Nanobody design against a Streptomyces AMP-binding protein

The target is an AMP-binding protein from Streptomyces, possibly a single domain of it. Its site combines helices, short strands and loops, with charged side chains lying beside a hydrophobic patch.

Target sequence: MNHGDPRTLTFLFEECARRLPGHAALEFEGELLSYGELNRSASRLDHFLRNSGGVRPDDRVAILVRRPPDVVIAMLATLKAGGAYVPLDPDNPPGVTQRIVEDVAPKGVAVEHRAIVNTLMWRNS

Starting nanobody: QVQLVETGGGLVQAGGSLRLSCAASGRSLSYNTMAWFRQAPGTEREFVALIRYNGKTHYADSVKGRFVISRDNDKNMAYLQMNSLKSEDTAIYYCGALYPFGDMVVYDPDDYEYWGQGTQVTVSS

Predicted complex (target, then binder):
């Protein structure tokens, strides 16, 4: 297996989550997420991206989120959906963000007021 | 390992009140969504109420105005104050928890990572 392959990474992560669901996978500002929590949260977002967001294999998915745990969840969800993530800096000026989105033409995940609604509305072909 | 333990169930006359408690242990669940579900014999587990890390709450229509969910993150506790109880509120009440993505609100019990053993609430006429 090639460890750099996104399919290999998600497979290895899912196996770790199955075997060690209670073990800490991520820490941020005193907050701990277990492998089980991270995997379930990523799987919920994966299902939403594919079912409601129309994400298909090899689609590019922009990630516009602030909290590091949300970034990791969104990256894993994108990989589970077979897509390639494009992380965006939420502190970039809106014009810079808009230019990147236009150049890459991704589908998007944003966490603002209503992340899931914004994701659907931001979705471009 | 995270464990959830419900207390406060019992027998109460219709129109009465009960307060359920959910004690979490193993680690802090301050960023987790905490929720109450219930299950009557012959039915599926149904959503009652949830409270997010930022204190925002959501209720099933059948309990809105009568039940109040709250949390105390310093004590790693969630609570369900149940007022104006009706015979149809009779069920086993379960405390559940998940780690959310952004502002996503989760009503499906299959998406919750942790569960308590449940506490019986019986409302007599």
């Amino acid at each position: 297996m090639n460890h750099g392959d996104p399919r290999t990474l998600t497979f290895l992560f899912e196996e770790c989550a199955r075997r060690l669901p209670g073990h800490a996978a991520l820490e941020f500002e005193g907050e701990l997420l277990s492998y089980g929590e991270l995997n379930r949260s990523a799987s919920r977002l994966d299902h939403f991206l594919r079912n409601s967001g129309g994400v298909r294999p090899d689609d590019r998915v922009a990630i516009l989120v602030r909290r590091p745990p949300d970034v990791v969840i969104a990256m894993l969800a994108t990989l589970k959906a077979g897509g390639a993530y494009v992380p965006l800096d939420p502190d970039n000026p809106p014009g810079v963000t808009q230019r990147i989105v236009e150049d890459v033409a991704p589908k998007g995940v944003a966490v603002e007021h209503r992340a899931i609604v914004n994701t659907l509305m931001w979705r471009n072909s | 390992q995270v464990q959830l333990v419900e207390t406060g169930g019992g027998l109460v006359q219709a129109g009465g009140s009960l307060r359920l408690s959910c004690a979490a242990s193993g680690r802090s669940l301050s960023y987790n969504t905490m929720a109450w579900f219930r299950q009557a014999p012959g039915t599926e587990r149904e959503f009652v109420a949830l409270i997010r890390y930022n204190g925002k709450t959501h209720y099933a229509d059948s309990v809105k105005g009568r039940f109040v969910i709250s949390r105390d993150n310093d004590k790693n506790m969630a609570y369900l104050q149940m007022n104006s109880l009706k015979s149809e509120d009779t069920a086993i009440y379960y405390c559940g928890a998940l780690y959310p993505f952004g502002d996503m609100v989760v009503y499906d019990p299959d998406d919750y990572e942790y569960w308590g053993q449940g506490t019986q609430v019986t409302v007599s006429s």

Numbering is sequential along each chain and follows no antibody scheme. All structures and shifts in binding here come from computation, not from experiment.

The starting binder works mainly through CDR3. Its Y99 lies against target L33, E37, P69 and I73, and its F101 sits in the patch around target L45, I73 and A74. From CDR1, R27 and N32 both engage target E37. Each round applies swaps to the template, meaning the best design so far.

1. Y31H+M104E+E113D. In CDR1, Y31 rests on target R67. In CDR3, M104 grazes target L45, and E113 forms a salt bridge with target R40. This form of the binder is predicted to grip the target far less tightly. No reliable pose emerges, so contacts cannot explain the loss. The starting design remains the template.

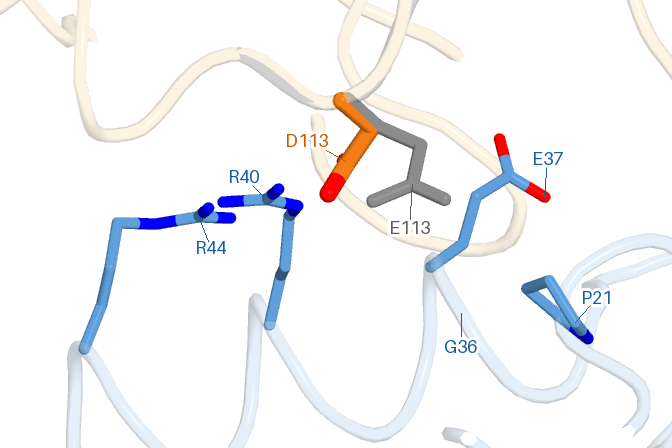
E113D overlaid on the template pose near target E37 and R40, with the old side chain gray, the new one orange and target residues blue. Throughout, dashed lines are the polar contacts of just the one model drawn; only those that persist from model to model count as bonds in the text.

2. G102Y+D111E+E113R, all in CDR3. G102 brushes target D70 and V111, the D111 backbone hydrogen-bonds to target R44, and E113 pairs with target R40. Note re these swaps: predicted affinity weakens sharply. The variant has no dependable placement. Arginine may repel target R40, or tyrosine may not fit where glycine does, but neither is tested alone. The template stands.

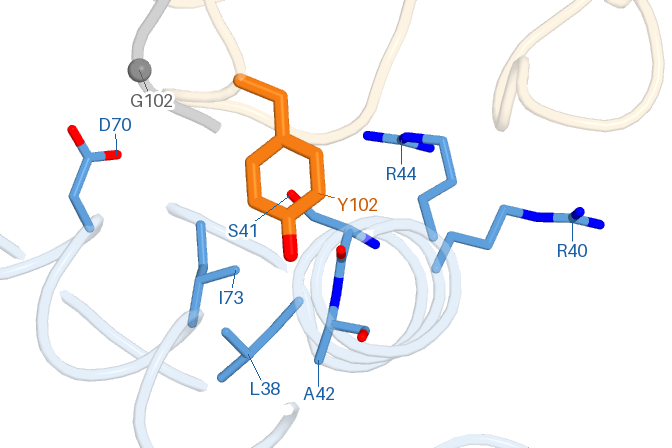
G102Y overlaid on the template pose, with target S41, R44, D70 and I73.

3. Y31H+E113D. The outgoing residues contact target R67 and R40, respectively. For this binder, the pair is expected to hinder binding severely. The pose is again uncertain and the template is kept. These two swaps evidently suffice for a large loss without M104E, though their individual effects remain unknown.

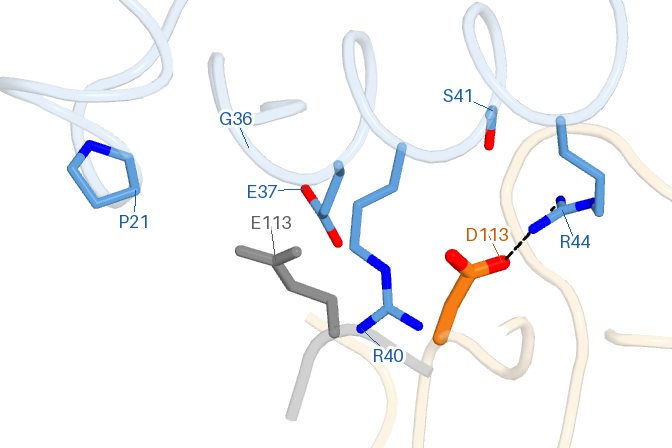
E113D, with target G36, E37, R40 and R44.

4. M104E. This CDR3 methionine makes only glancing contact with target L45. Flag on M104E: a predicted affinity gain. The glutamate forms a salt bridge with target R44, while binder F101 loses contact with target V109. A charge pair probably earns more here than a marginal hydrophobic contact, a benefit masked in round 1. M104E enters the template.

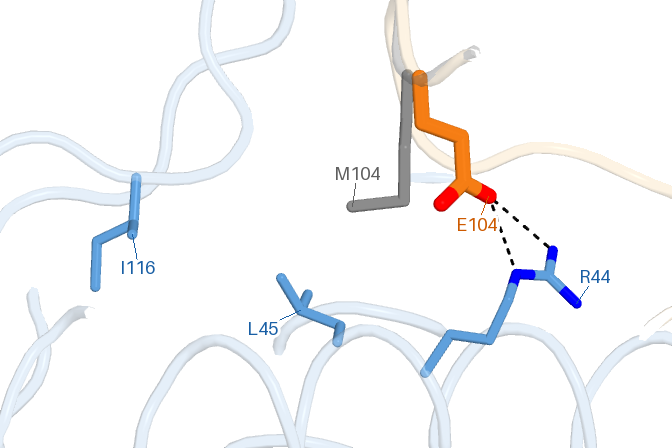
M104E, with target R44, L45 and I116.

5. R27F+Y99D+F101V. R27 pairs with target E37 and hydrogen-bonds to the target's L32 backbone, while Y99 and F101 cover the surface around target I73. The triple-swap form is modelled as holding the target much more loosely, with no trustworthy pose. Plausible causes include the lost salt bridge, reduced packing and a new acid beside target E37. None of the swaps is kept.

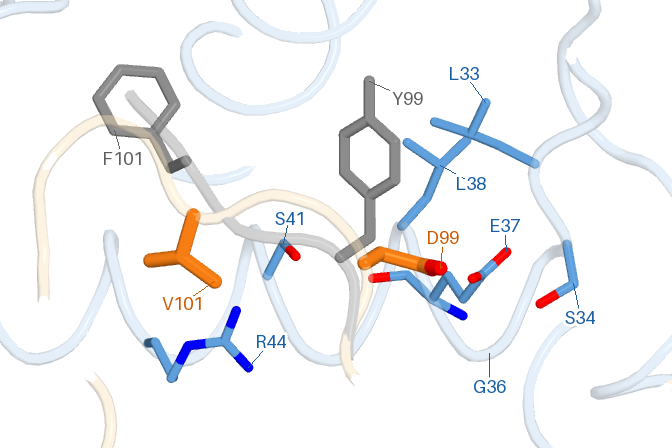
F101V and Y99D overlaid on the template pose, with target L33, E37, S41 and R44.

6. D111E+Y112Q, both in CDR3. D111 lies against target R44 and bonds to it through the binder's backbone, while Y112 scarcely reaches target R40. Note re this pair: computed affinity improves. E111 trades the backbone bond for a salt bridge with target R44, and Q112 stays peripheral. Binder F101 gains a backbone hydrogen bond to target S41, and binder E113 loses its packing against target R40. The longer acid may reach the arginine better, although the credit cannot be divided. Both swaps join the template.

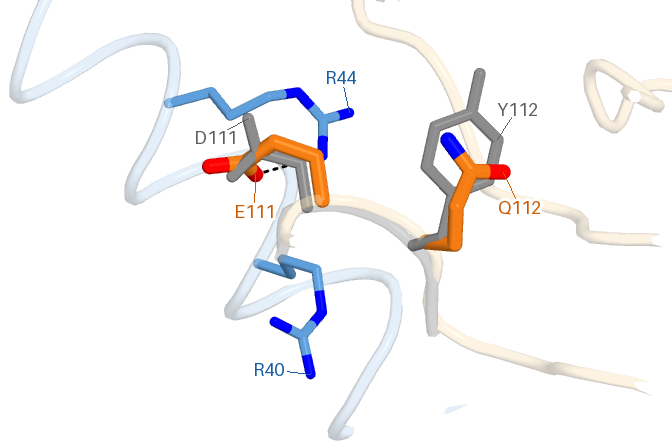
D111E and Y112Q, with target R40 and R44.

7. Y31K+Y53K+E113D. Y31 leans on target E31 and R67, and Y53 in CDR2 has no steady partner. E113 touches target G36 and E37 and pairs with target R40. For this binder, the combination is predicted to help binding. K31 retains contact with target E31, and D113 preserves the salt bridge. However, K53 approaches the like charge of target R67, D113 approaches that of target E37, and binder Y99 loses contact with target P69. The contacts do not readily explain the gain. E113D is tolerated here, which casts suspicion on Y31H in round 3, though the background differs. All three swaps carry forward.

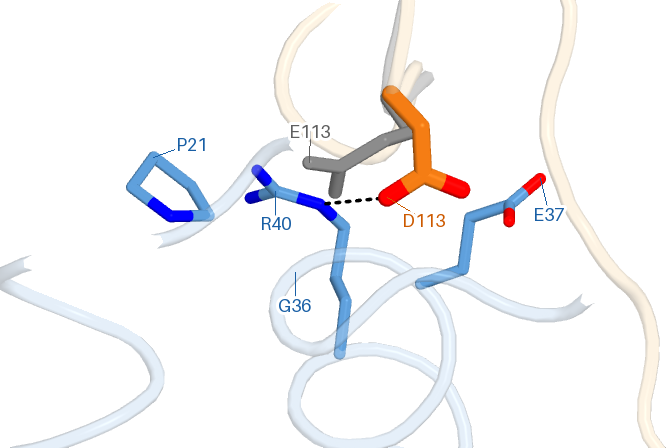
E113D, with target G36, E37 and R40.

8. Y99L+D110E. Y99 hydrogen-bonds to target E31 and R67, nestles against target L33, E37 and I73, and bonds through its backbone to target S41 and R44. D110, also in CDR3, skims target R40. Flag on this pair: a large predicted affinity loss. No clear pose results. Losing the well-connected tyrosine seems the likelier cause, but D110E cannot be cleared. The template is unchanged.

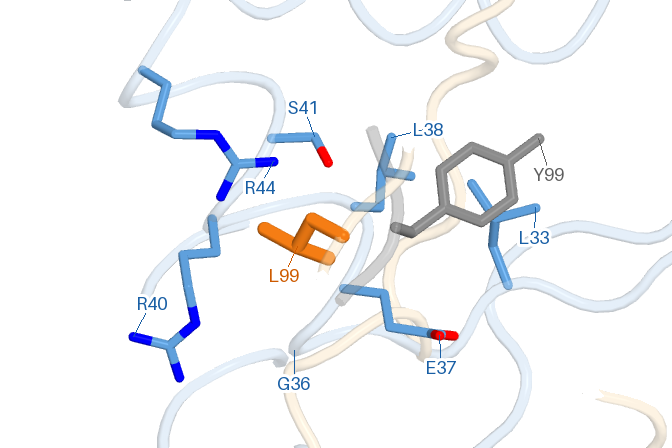
Y99L overlaid on the template pose, with target L33, E37, S41 and R44.

9. D103L. This CDR3 aspartate lies against target H113 and hydrogen-bonds to it, and its backbone pairs with that of target E112. The D103L form is expected to grip far less tightly. It cannot be placed reliably. Leucine has no side-chain hydrogen-bonding group, so it probably suits this polar target loop poorly. The template keeps D103.

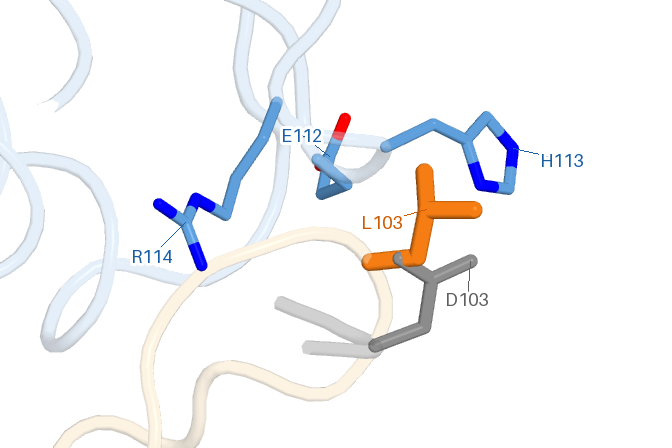
D103L overlaid on the template pose, with target E112, H113 and R114.

10. Y99M. The tyrosine links target E31 and R67 by hydrogen bonds while covering target L33, E37 and I73. Note re Y99M: modelled affinity falls steeply. The pose shifts, methionine retains only a backbone hydrogen bond to target R44, and binder Y114 loses its bond to target S34. A flexible hydrophobic chain apparently cannot replace the ring and hydroxyl. Y99 stays.

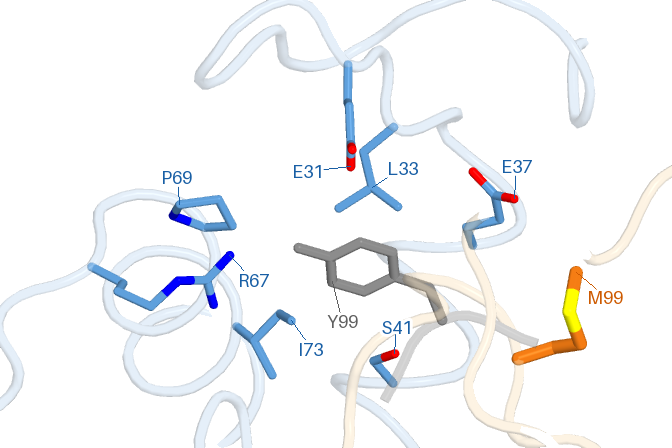
Y99M, with target E31, L33, E37, R67 and I73.

11. Y99A. The same tyrosine, reaching from target E31 to I73, is cut back to a methyl group. For this binder, Y99A is predicted to hinder binding greatly. No convincing pose remains, suggesting that the backbone bonds at this position cannot hold the loop without the side chain. The swap is dropped.

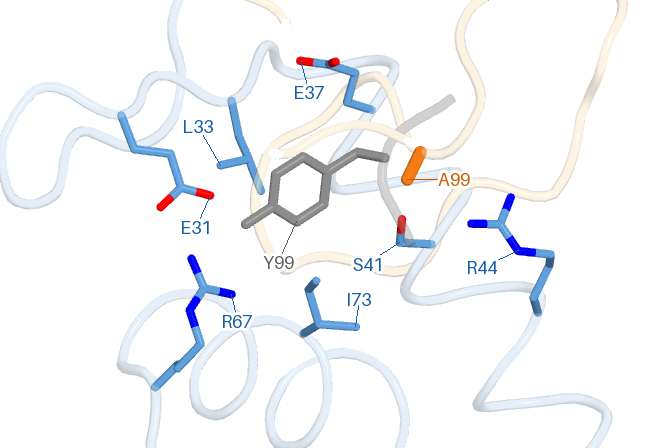
Y99A overlaid on the template pose, with target E31, L33, E37, R67 and I73.

12. G102I+Y114K, both in CDR3. The G102 backbone hydrogen-bonds to target D70, and Y114 bonds to target S34 and E37. Flag on these swaps: a large computed affinity loss. The binding geometry is unresolved. A branched side chain may distort the loop at the glycine, or lysine may fail to replace the tyrosine's contacts. The template holds.

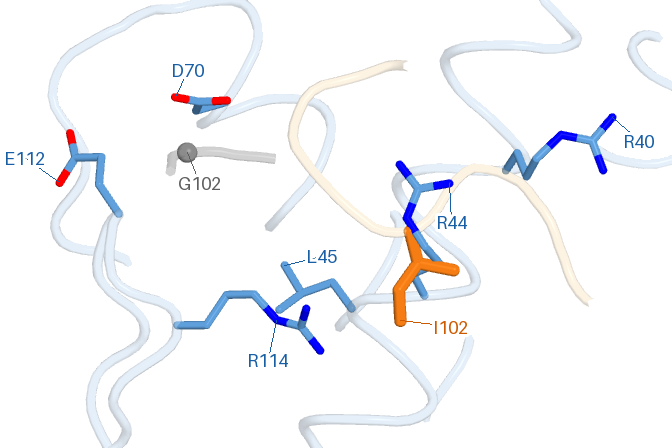
G102I overlaid on the template pose, with target L45, D70, E112 and R114.

13. Y99F+D110N+Y114F. Y99 hydrogen-bonds to target E31 and R67, Y114 does so to target S34 and E37, and D110 hardly meets target R40. This form is predicted to hold the target much less tightly, and its pose is uncertain. Both rings survive but both hydroxyls go, which suggests that at least one hydroxyl matters. The charge removed by D110N may also contribute. Nothing carries forward.

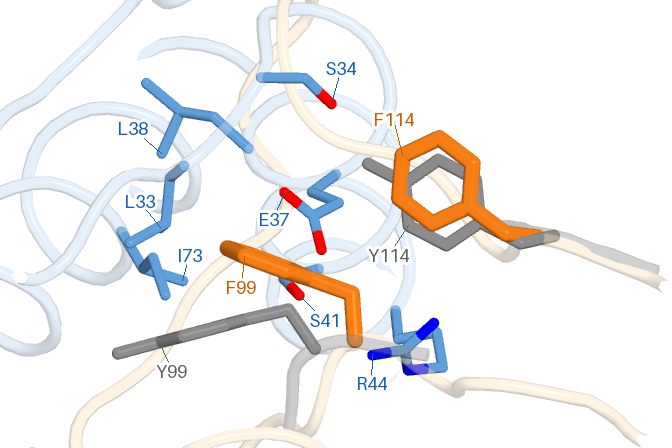
Y99F and Y114F overlaid on the template pose, with target L33, S34, E37 and I73.

14. R27L. This CDR1 arginine pairs with target E37, lies along target L32 and bonds to that residue's backbone. Note re R27L: predicted affinity weakens. Leucine finds no stable contact. Binder K31 gains a salt bridge with target E31, but binder N32 loses its bond to target E37, and binder Y99 loses both its bond to target E31 and its packing against target E37. The arginine seems to support its neighbours' contacts as well as its own. The template keeps R27.

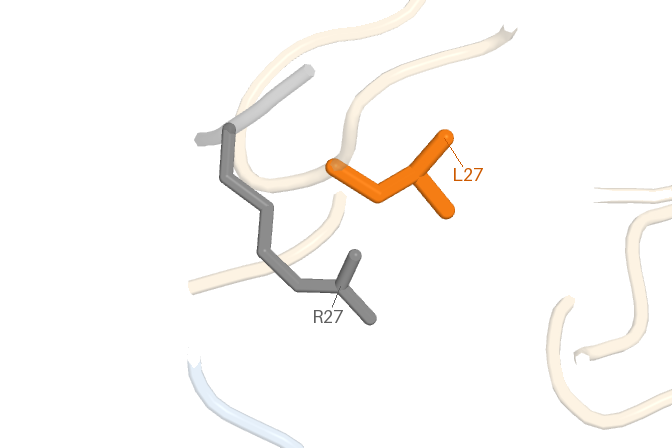
R27L, with the earlier binder overlaid on the new pose and no target residue near enough to draw.

15. N32Y+G102K+D103S. N32 hydrogen-bonds to target E37, the G102 backbone to target D70, and D103 to target E112 and H113. For this binder, the set is computed to hinder binding severely. No credible pose is available to show why, though added bulk at binder positions 32 and 102 could disrupt these bonds. The template is retained.

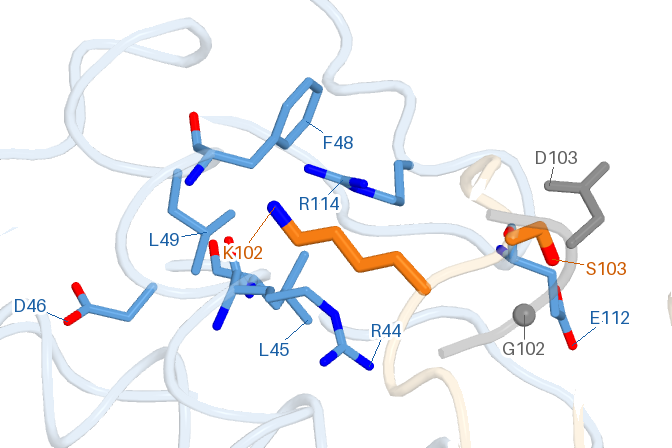
D103S and G102K overlaid on the template pose, with target R44, L45, E112 and R114.

The best design is the one made in round 7, carrying Y31K+Y53K+M104E+D111E+Y112Q+E113D. It is predicted to bind far better than the start, and its interface is modelled with confidence.

Final sequence: QVQLVETGGGLVQAGGSLRLSCAASGRSLSKNTMAWFRQAPGTEREFVALIRKNGKTHYADSVKGRFVISRDNDKNMAYLQMNSLKSEDTAIYYCGALYPFGDEVVYDPDEQDYWGQGTQVTVSS

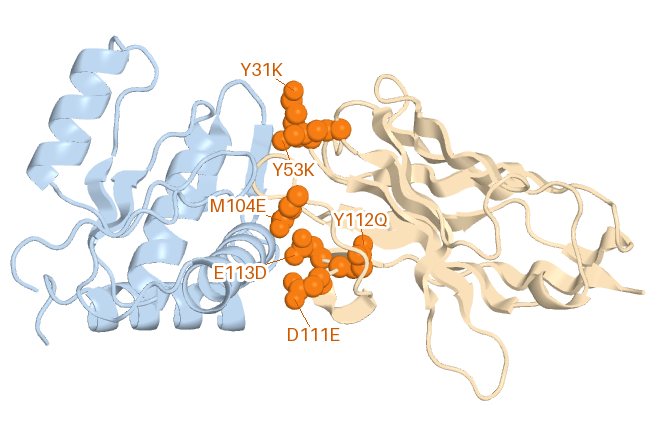
The whole final complex, with the target pale blue, the binder pale orange and side chains that differ from the start as orange spheres.

Against this target, the predictions favor an aromatic CDR3 core edged with acids. Binder position 99 calls for tyrosine, which both packs and hydrogen-bonds. F101 covers the hydrophobic patch and Y114 bonds to target S34 and E37, though neither is changed alone. Acids at binder positions 104, 111 and 113 meet the target's R40, R44 and R114, with M104E the only gain traced to a single swap. Binder D103 suits the polar loop at target H113, while binder R27 and N32 hold target E37.

The predictions argue against aliphatic replacements for binder R27, Y99 or D103. On the weaker evidence of combined swaps, they also discourage bulk at binder position 102, histidine at 31, arginine at 113 and removing the tyrosine hydroxyls at 99 and 114.